Biochemist: What surface does the binder cover on this DUF7793 domain-containing protein from Cytophaga hutchinsonii?

The target sequence is MSKKYESECIKFYIEEGILYGIYLAPVLTLEVAQEVVKQRLLFAAGVTYPVLADIRNIKSVTSQARAFFAKPESNTFISAGALIVNNIFLETIGNIFIYLNKPSIPSRLFRNEQDAVKWLKTFL

The starting antibody Fv is VH: QVQLQQSGPELVRPGASVKISCKASGYTFDFYPMNWVKQRPGQGLEWIGWIVPEFGVPKYNEKFKGKATLTVDKSSSTAFMQLSSLTSEDSAVYFCATSTTSYEDYWGQGTTVTVSS VL: DIVMTQAAFSNPVTLGTSASISCRSSKSLLFGNESNQLYWYLQRPGQSPQLLIYRASNRFSGVPDRFSGSGSGTDFALRISRVEAEDVGVYYCGQSVQPPITFGTGTKLELK

Structural biologist: It covers a hydrophobic helical patch around Ile88 and Phe89, flanked by polar loops bearing Lys59 to Thr62, Asn86, Asn87 and Arg111. Residues marked HC or LC belong to the antibody's heavy or light chain, numbered sequentially along each; unmarked ones are the target's. All the structures and outcomes we discuss are computed, not measured.

Biochemist: HC Phe31 touches Val27, Ser60 and Thr62, and HC Tyr32 touches Lys59. LC Phe31 covers Val85 through Ile88 plus Arg111, and LC Ile101 meets Ile88. Evaluate HC Phe31Leu + HC Tyr32Phe + LC Phe31Arg + LC Ile101Leu: better, worse or equivalent?

Structural biologist: A far worse binder, by prediction, with no reliable placement on the target. Exchanging the broadly engaged LC Phe31 ring for a charge may be costly, but the replacements cannot be judged separately. The starting design remains the current lead.

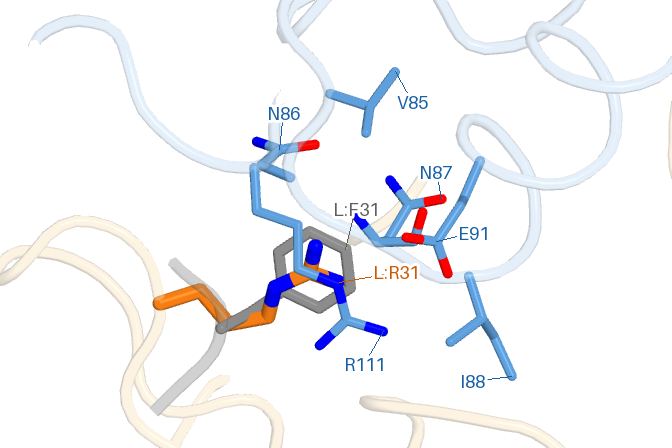
LC Phe31Arg is laid onto the earlier pose near Val85 to Ile88 and Arg111, with the old side chain gray, the new one orange and target residues blue. In every panel, a dashed line is a polar contact in that particular model; only those that persist from model to model count as bonds in the text.

Biochemist: LC Gly32, in CDR-L1, only grazes Arg111 and Asn112. What happens to binding with LC Gly32Ala?

Structural biologist: It is predicted to deteriorate sharply, and the pose becomes uncertain. Such faint contacts hardly explain that. Perhaps the loop needs glycine's backbone freedom, or has no room for a side chain. The glycine stays.

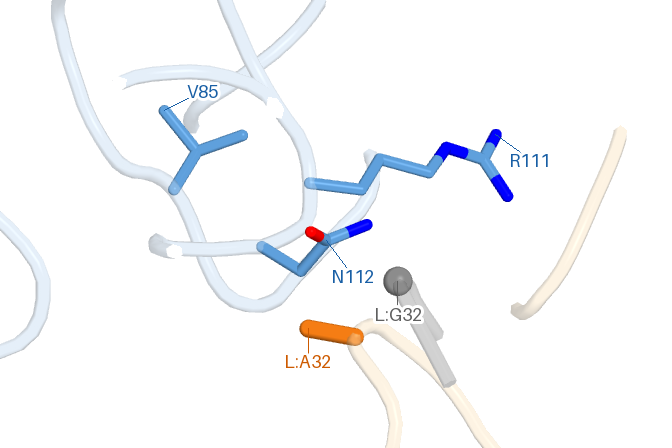
LC Gly32Ala is shown with Val85, Arg111 and Asn112.

Biochemist: HC Ser99, in CDR-H3, has no steady contact with the target. Does HC Ser99Phe push affinity up or down?

Structural biologist: Up, in the prediction, so this becomes the current lead. The phenylalanine makes no lasting contact either, but HC Glu54 gains a salt bridge to Arg66. The benefit may be indirect, through how the binder's loops sit.

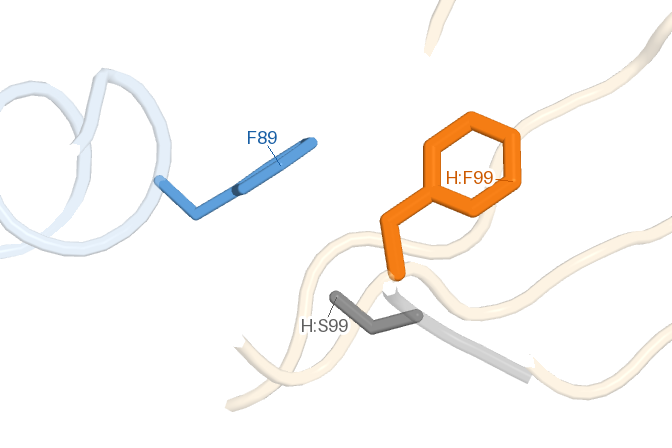
HC Ser99Phe is shown with Phe89.

Biochemist: HC Phe55 now rests on Ile96 and Leu100, and HC Val57 on Ile96. LC Phe31 and LC Gly32 keep their contacts. How do you rate HC Phe55Arg + HC Val57Asn + LC Phe31Asn + LC Gly32Arg?

Structural biologist: Far worse than the current lead, computationally, and without a trustworthy pose. Polar groups replace hydrophobic contacts on both chains, and the glycine goes too. Any of that could contribute, and none is kept.

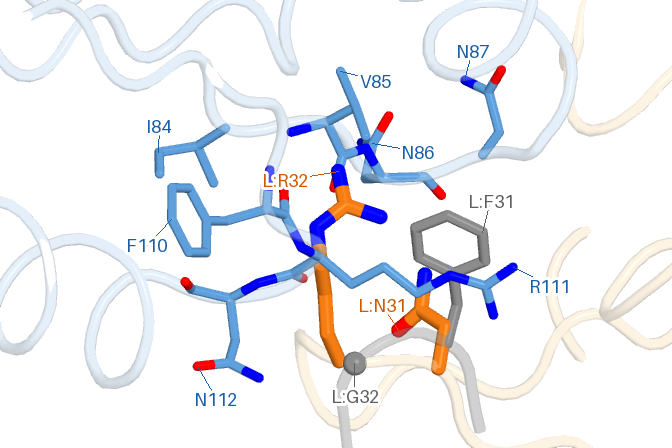
LC Phe31Asn and LC Gly32Arg are laid onto the earlier pose near Val85, Asn86, Asn87, Arg111 and Asn112.

Biochemist: HC Thr101 makes no consistent target contact. What does HC Thr101Asp do to binding?

Structural biologist: Modelled binding improves. The aspartate lies against Asn87, so CDR-H3 now reaches the target, plausibly because a small polar group suits that polar loop. This is the current lead, with HC Phe99 retained.

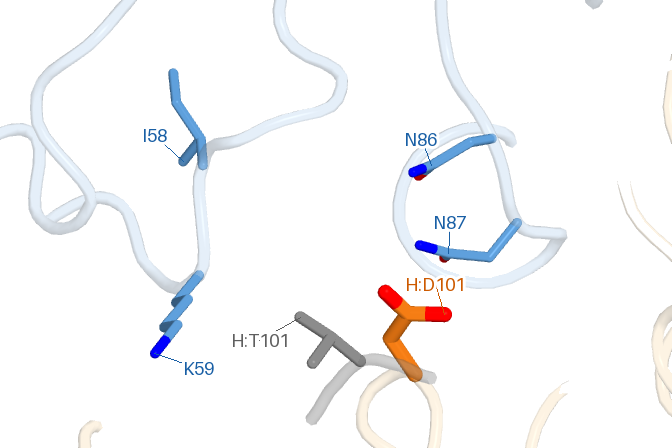
HC Thr101Asp is shown with Lys59, Asn86 and Asn87.

Biochemist: HC Phe55 sits on Ile96 and Leu100, LC Ser35 brushes Asn86, and neither HC Asp105 nor LC Pro99 holds a steady contact at this stage. Which way does HC Phe55Tyr + HC Asp105Ala + LC Ser35Asn + LC Pro99Phe move affinity?

Structural biologist: Predicted affinity rises, and all four replacements enter the current lead. The pose shifts. HC Tyr55 hydrogen-bonds to the Val61 backbone and lies against Ser63, Arg66 and Ile93. LC Asn35 hydrogen-bonds to the Asn86 backbone, LC Phe99 meets Ile88, and HC Ala105 makes no stable contact. HC Phe31, which had drifted toward Val61 and Ile93, regains Val27, Thr62 and its backbone hydrogen bond to Ser60. Added polar anchors and hydrophobic cover could both help, though this variant cannot apportion credit.

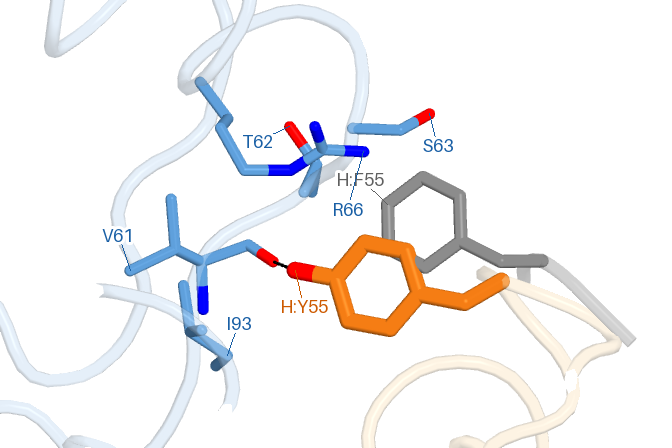
HC Phe55Tyr is shown near Val61, Ser63, Arg66 and Ile93, with the old binder laid onto the new pose.

Biochemist: LC Phe99 leans on Ile88. Is LC Phe99Leu better, worse or equivalent?

Structural biologist: Worse, the prediction says. Leucine still reaches Ile88, but LC Ser96 loses it, and HC Glu54 loses its hydrogen bonds to Ser63. A new salt bridge from HC Asp101 to Lys59 and a contact between HC Tyr55 and Thr62 apparently do not compensate. The larger ring may seat the binder better, and it stays.

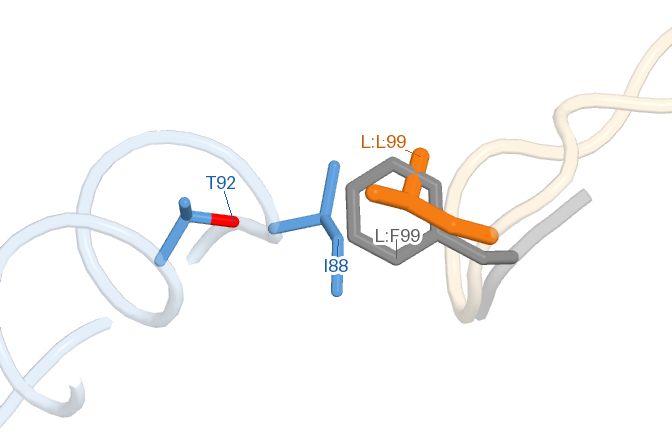
LC Phe99Leu is shown with Ile88 and Thr92.

Biochemist: HC Phe31 touches Val27, Ser60 and Thr62, HC Trp50 covers Ile88 and Phe89, HC Tyr55 bonds to Val61, and HC Tyr103 has no regular partner. What happens with HC Phe31Tyr + HC Trp50Ser + HC Tyr55Leu + HC Tyr103Arg?

Structural biologist: Binding is expected to weaken, so the current lead stands. HC Tyr31 touches Val27 and Ser60 without the hydrogen bond, HC Ser50 keeps only Phe89, HC Leu55 keeps only Ile93, and HC Arg103 finds no partner. LC Phe99 gains Phe89, but HC Val52 loses it and HC Glu54 loses its bonds to Ser63. Thinner packing and fewer hydrogen bonds probably share the blame.

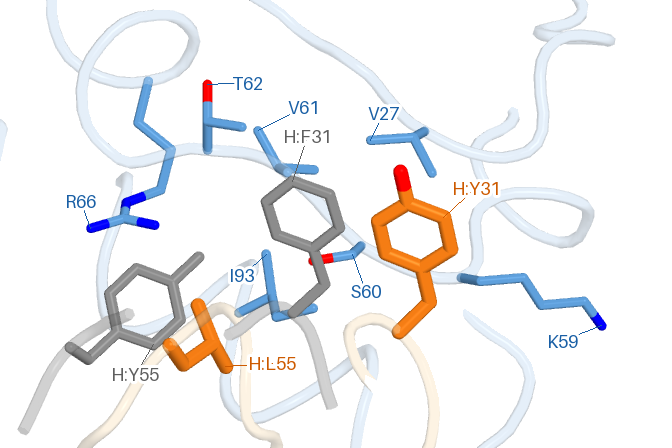
HC Tyr55Leu and HC Phe31Tyr are shown with Val27, Ser60, Val61, Thr62, Arg66 and Ile93.

Biochemist: HC Tyr32 contacts Lys59 and Ser60, and HC Tyr55 holds Val61. LC Phe31 now also reaches Glu91, while LC Gly32 skims Arg111 and Asn112. Up or down for HC Tyr32Asp + HC Tyr55Glu + LC Phe31Leu + LC Gly32Glu?

Structural biologist: Far down, as modelled, with no dependable pose, so nothing carries forward. Acidic groups might seem suited to nearby Lys59, Arg66 and Arg111, but any attraction presumably fails to repay the loss of the rings and the glycine.

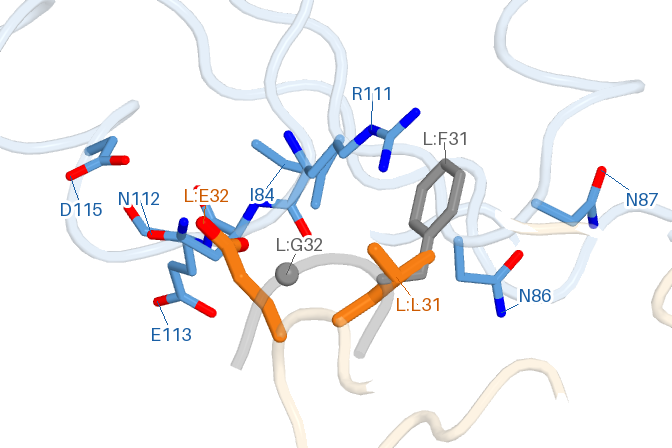
LC Phe31Leu and LC Gly32Glu are laid onto the earlier pose near Asn86, Asn87, Arg111, Glu113 and Asp115.

Biochemist: LC Phe31 and LC Phe99 both touch Ile88, LC Asn35 bonds to Asn86, and the LC Val97 backbone bonds to Arg111. Your verdict on LC Phe31Leu + LC Asn35Ser + LC Val97Ile + LC Phe99Glu?

Structural biologist: A much poorer predicted binder, whose position is unresolved. Removing both rings and putting a charge by hydrophobic Ile88 is a plausible cause, though no replacement is isolated. The current lead is unchanged.

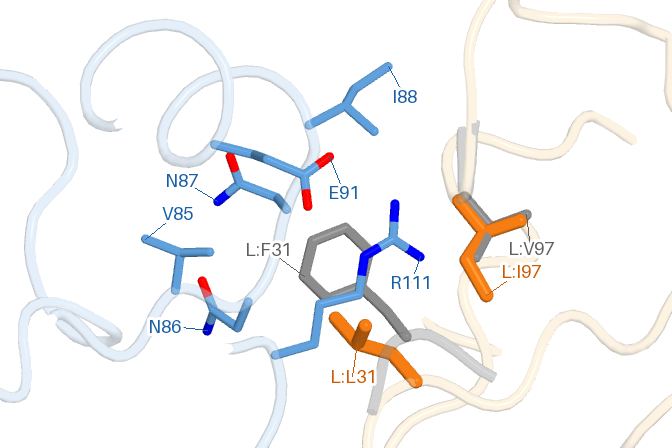
LC Phe31Leu and LC Val97Ile are laid onto the earlier pose near Val85 to Ile88, Glu91 and Arg111.

Biochemist: LC Asn35 has that hydrogen bond to the Asn86 backbone. How does binding respond to LC Asn35Phe alone?

Structural biologist: It declines in the prediction. Phenylalanine cannot form that bond and finds no steady contact instead. The site seems to reward a polar group that reaches the backbone, so asparagine stays.

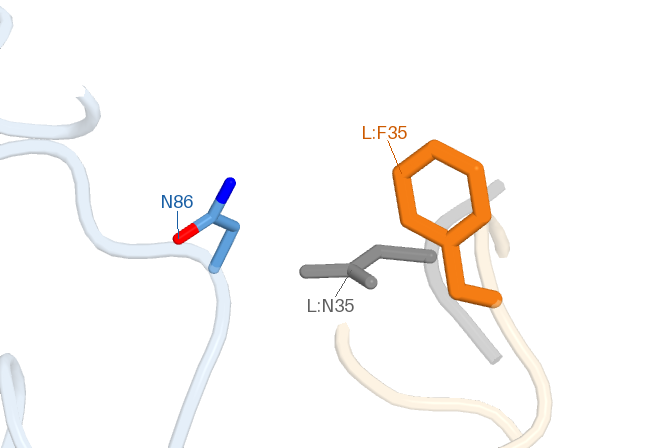
LC Asn35Phe is shown with Asn86.

Biochemist: HC Tyr32 lies along Lys59 and Ser60. Does HC Tyr32Trp raise or lower affinity?

Structural biologist: It lowers the computed affinity and is not kept. Tryptophan retains Lys59 but loses Ser60, while HC Tyr103 also comes against Lys59. The bulkier ring may fit this loop less closely.

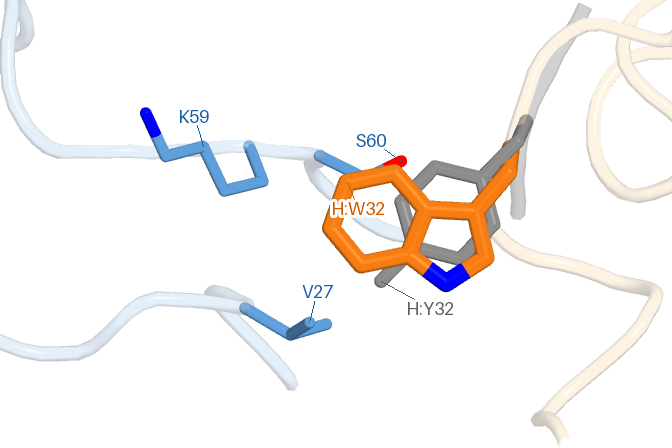
HC Tyr32Trp is shown with Val27, Lys59 and Ser60.

Biochemist: From the same tyrosine on Lys59 and Ser60, evaluate HC Tyr32Asn.

Structural biologist: Far worse than the current lead, by prediction. Asparagine holds neither residue. HC Phe31 touches Ser60 but loses its hydrogen bond there, and HC Glu54 loses its bonds to Ser63. The tyrosine may therefore help position its neighbours too, and it remains.

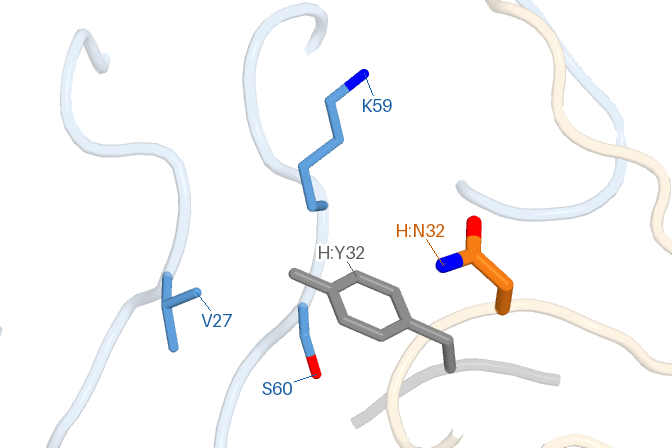
HC Tyr32Asn is shown with Val27, Lys59 and Ser60.

Biochemist: And what happens to binding when HC Tyr32Ser replaces that ring?

Structural biologist: Predicted binding deteriorates, so tyrosine stays. Serine has no lasting contact, HC Phe31 loses Val27 and its Ser60 bond, and HC Tyr55 loses Ser63, although HC Tyr103 gains Lys59. Again, a short side chain seems unable to support this edge. The contacts do not explain why asparagine fares worse still.

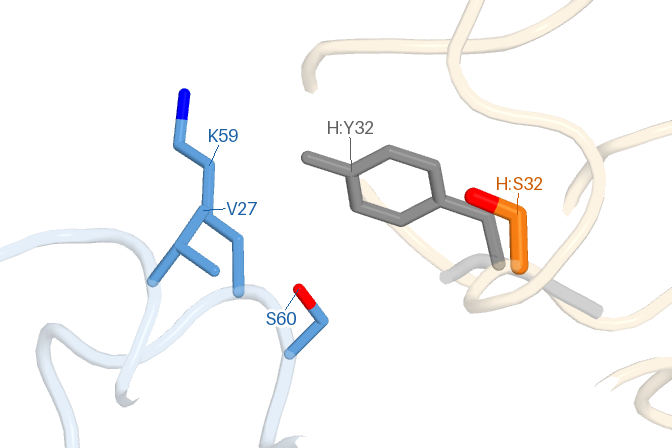
HC Tyr32Ser is shown with Val27, Lys59 and Ser60.

Biochemist: Which design comes out best overall?

Structural biologist: The one carrying HC Phe55Tyr + HC Ser99Phe + HC Thr101Asp + HC Asp105Ala + LC Ser35Asn + LC Pro99Phe. It is predicted to bind far better than the start, with moderate confidence in its interface.

Its sequence is VH: QVQLQQSGPELVRPGASVKISCKASGYTFDFYPMNWVKQRPGQGLEWIGWIVPEYGVPKYNEKFKGKATLTVDKSSSTAFMQLSSLTSEDSAVYFCATFTDSYEAYWGQGTTVTVSS VL: DIVMTQAAFSNPVTLGTSASISCRSSKSLLFGNENNQLYWYLQRPGQSPQLLIYRASNRFSGVPDRFSGSGSGTDFALRISRVEAEDVGVYYCGQSVQFPITFGTGTKLELK

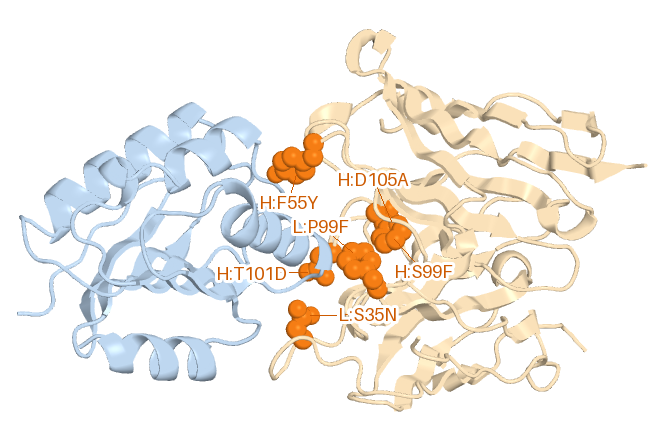
The whole final complex shows the target in pale blue, the binder in pale orange and the side chains that differ from the start as orange spheres.

Biochemist: So what does this target want from a binder?

Structural biologist: The predictions favor hydrophobic cover over Ile88 and Phe89, with hydrogen bonds around it. HC Trp50, LC Phe31 and LC Phe99 supply rings, supported by HC Pro33, HC Val52 and LC Ile101. Along Lys59 to Ser63, they favor HC Phe31, HC Tyr32 and HC Tyr55, with HC Glu54 bonding to Ser63. The Asn86 and Asn87 loop suits the small polar LC Asn35 and HC Asp101, and HC Phe99 seems to help indirectly.

They argue against alanine in place of LC Gly32, a larger ring or short polar group in place of HC Tyr32, leucine for LC Phe99, and phenylalanine for LC Asn35. Trading interface rings for charges also looks unfavorable, though that evidence, like the case for HC Phe31, HC Trp50, HC Tyr55 and LC Phe31, comes from combined replacements.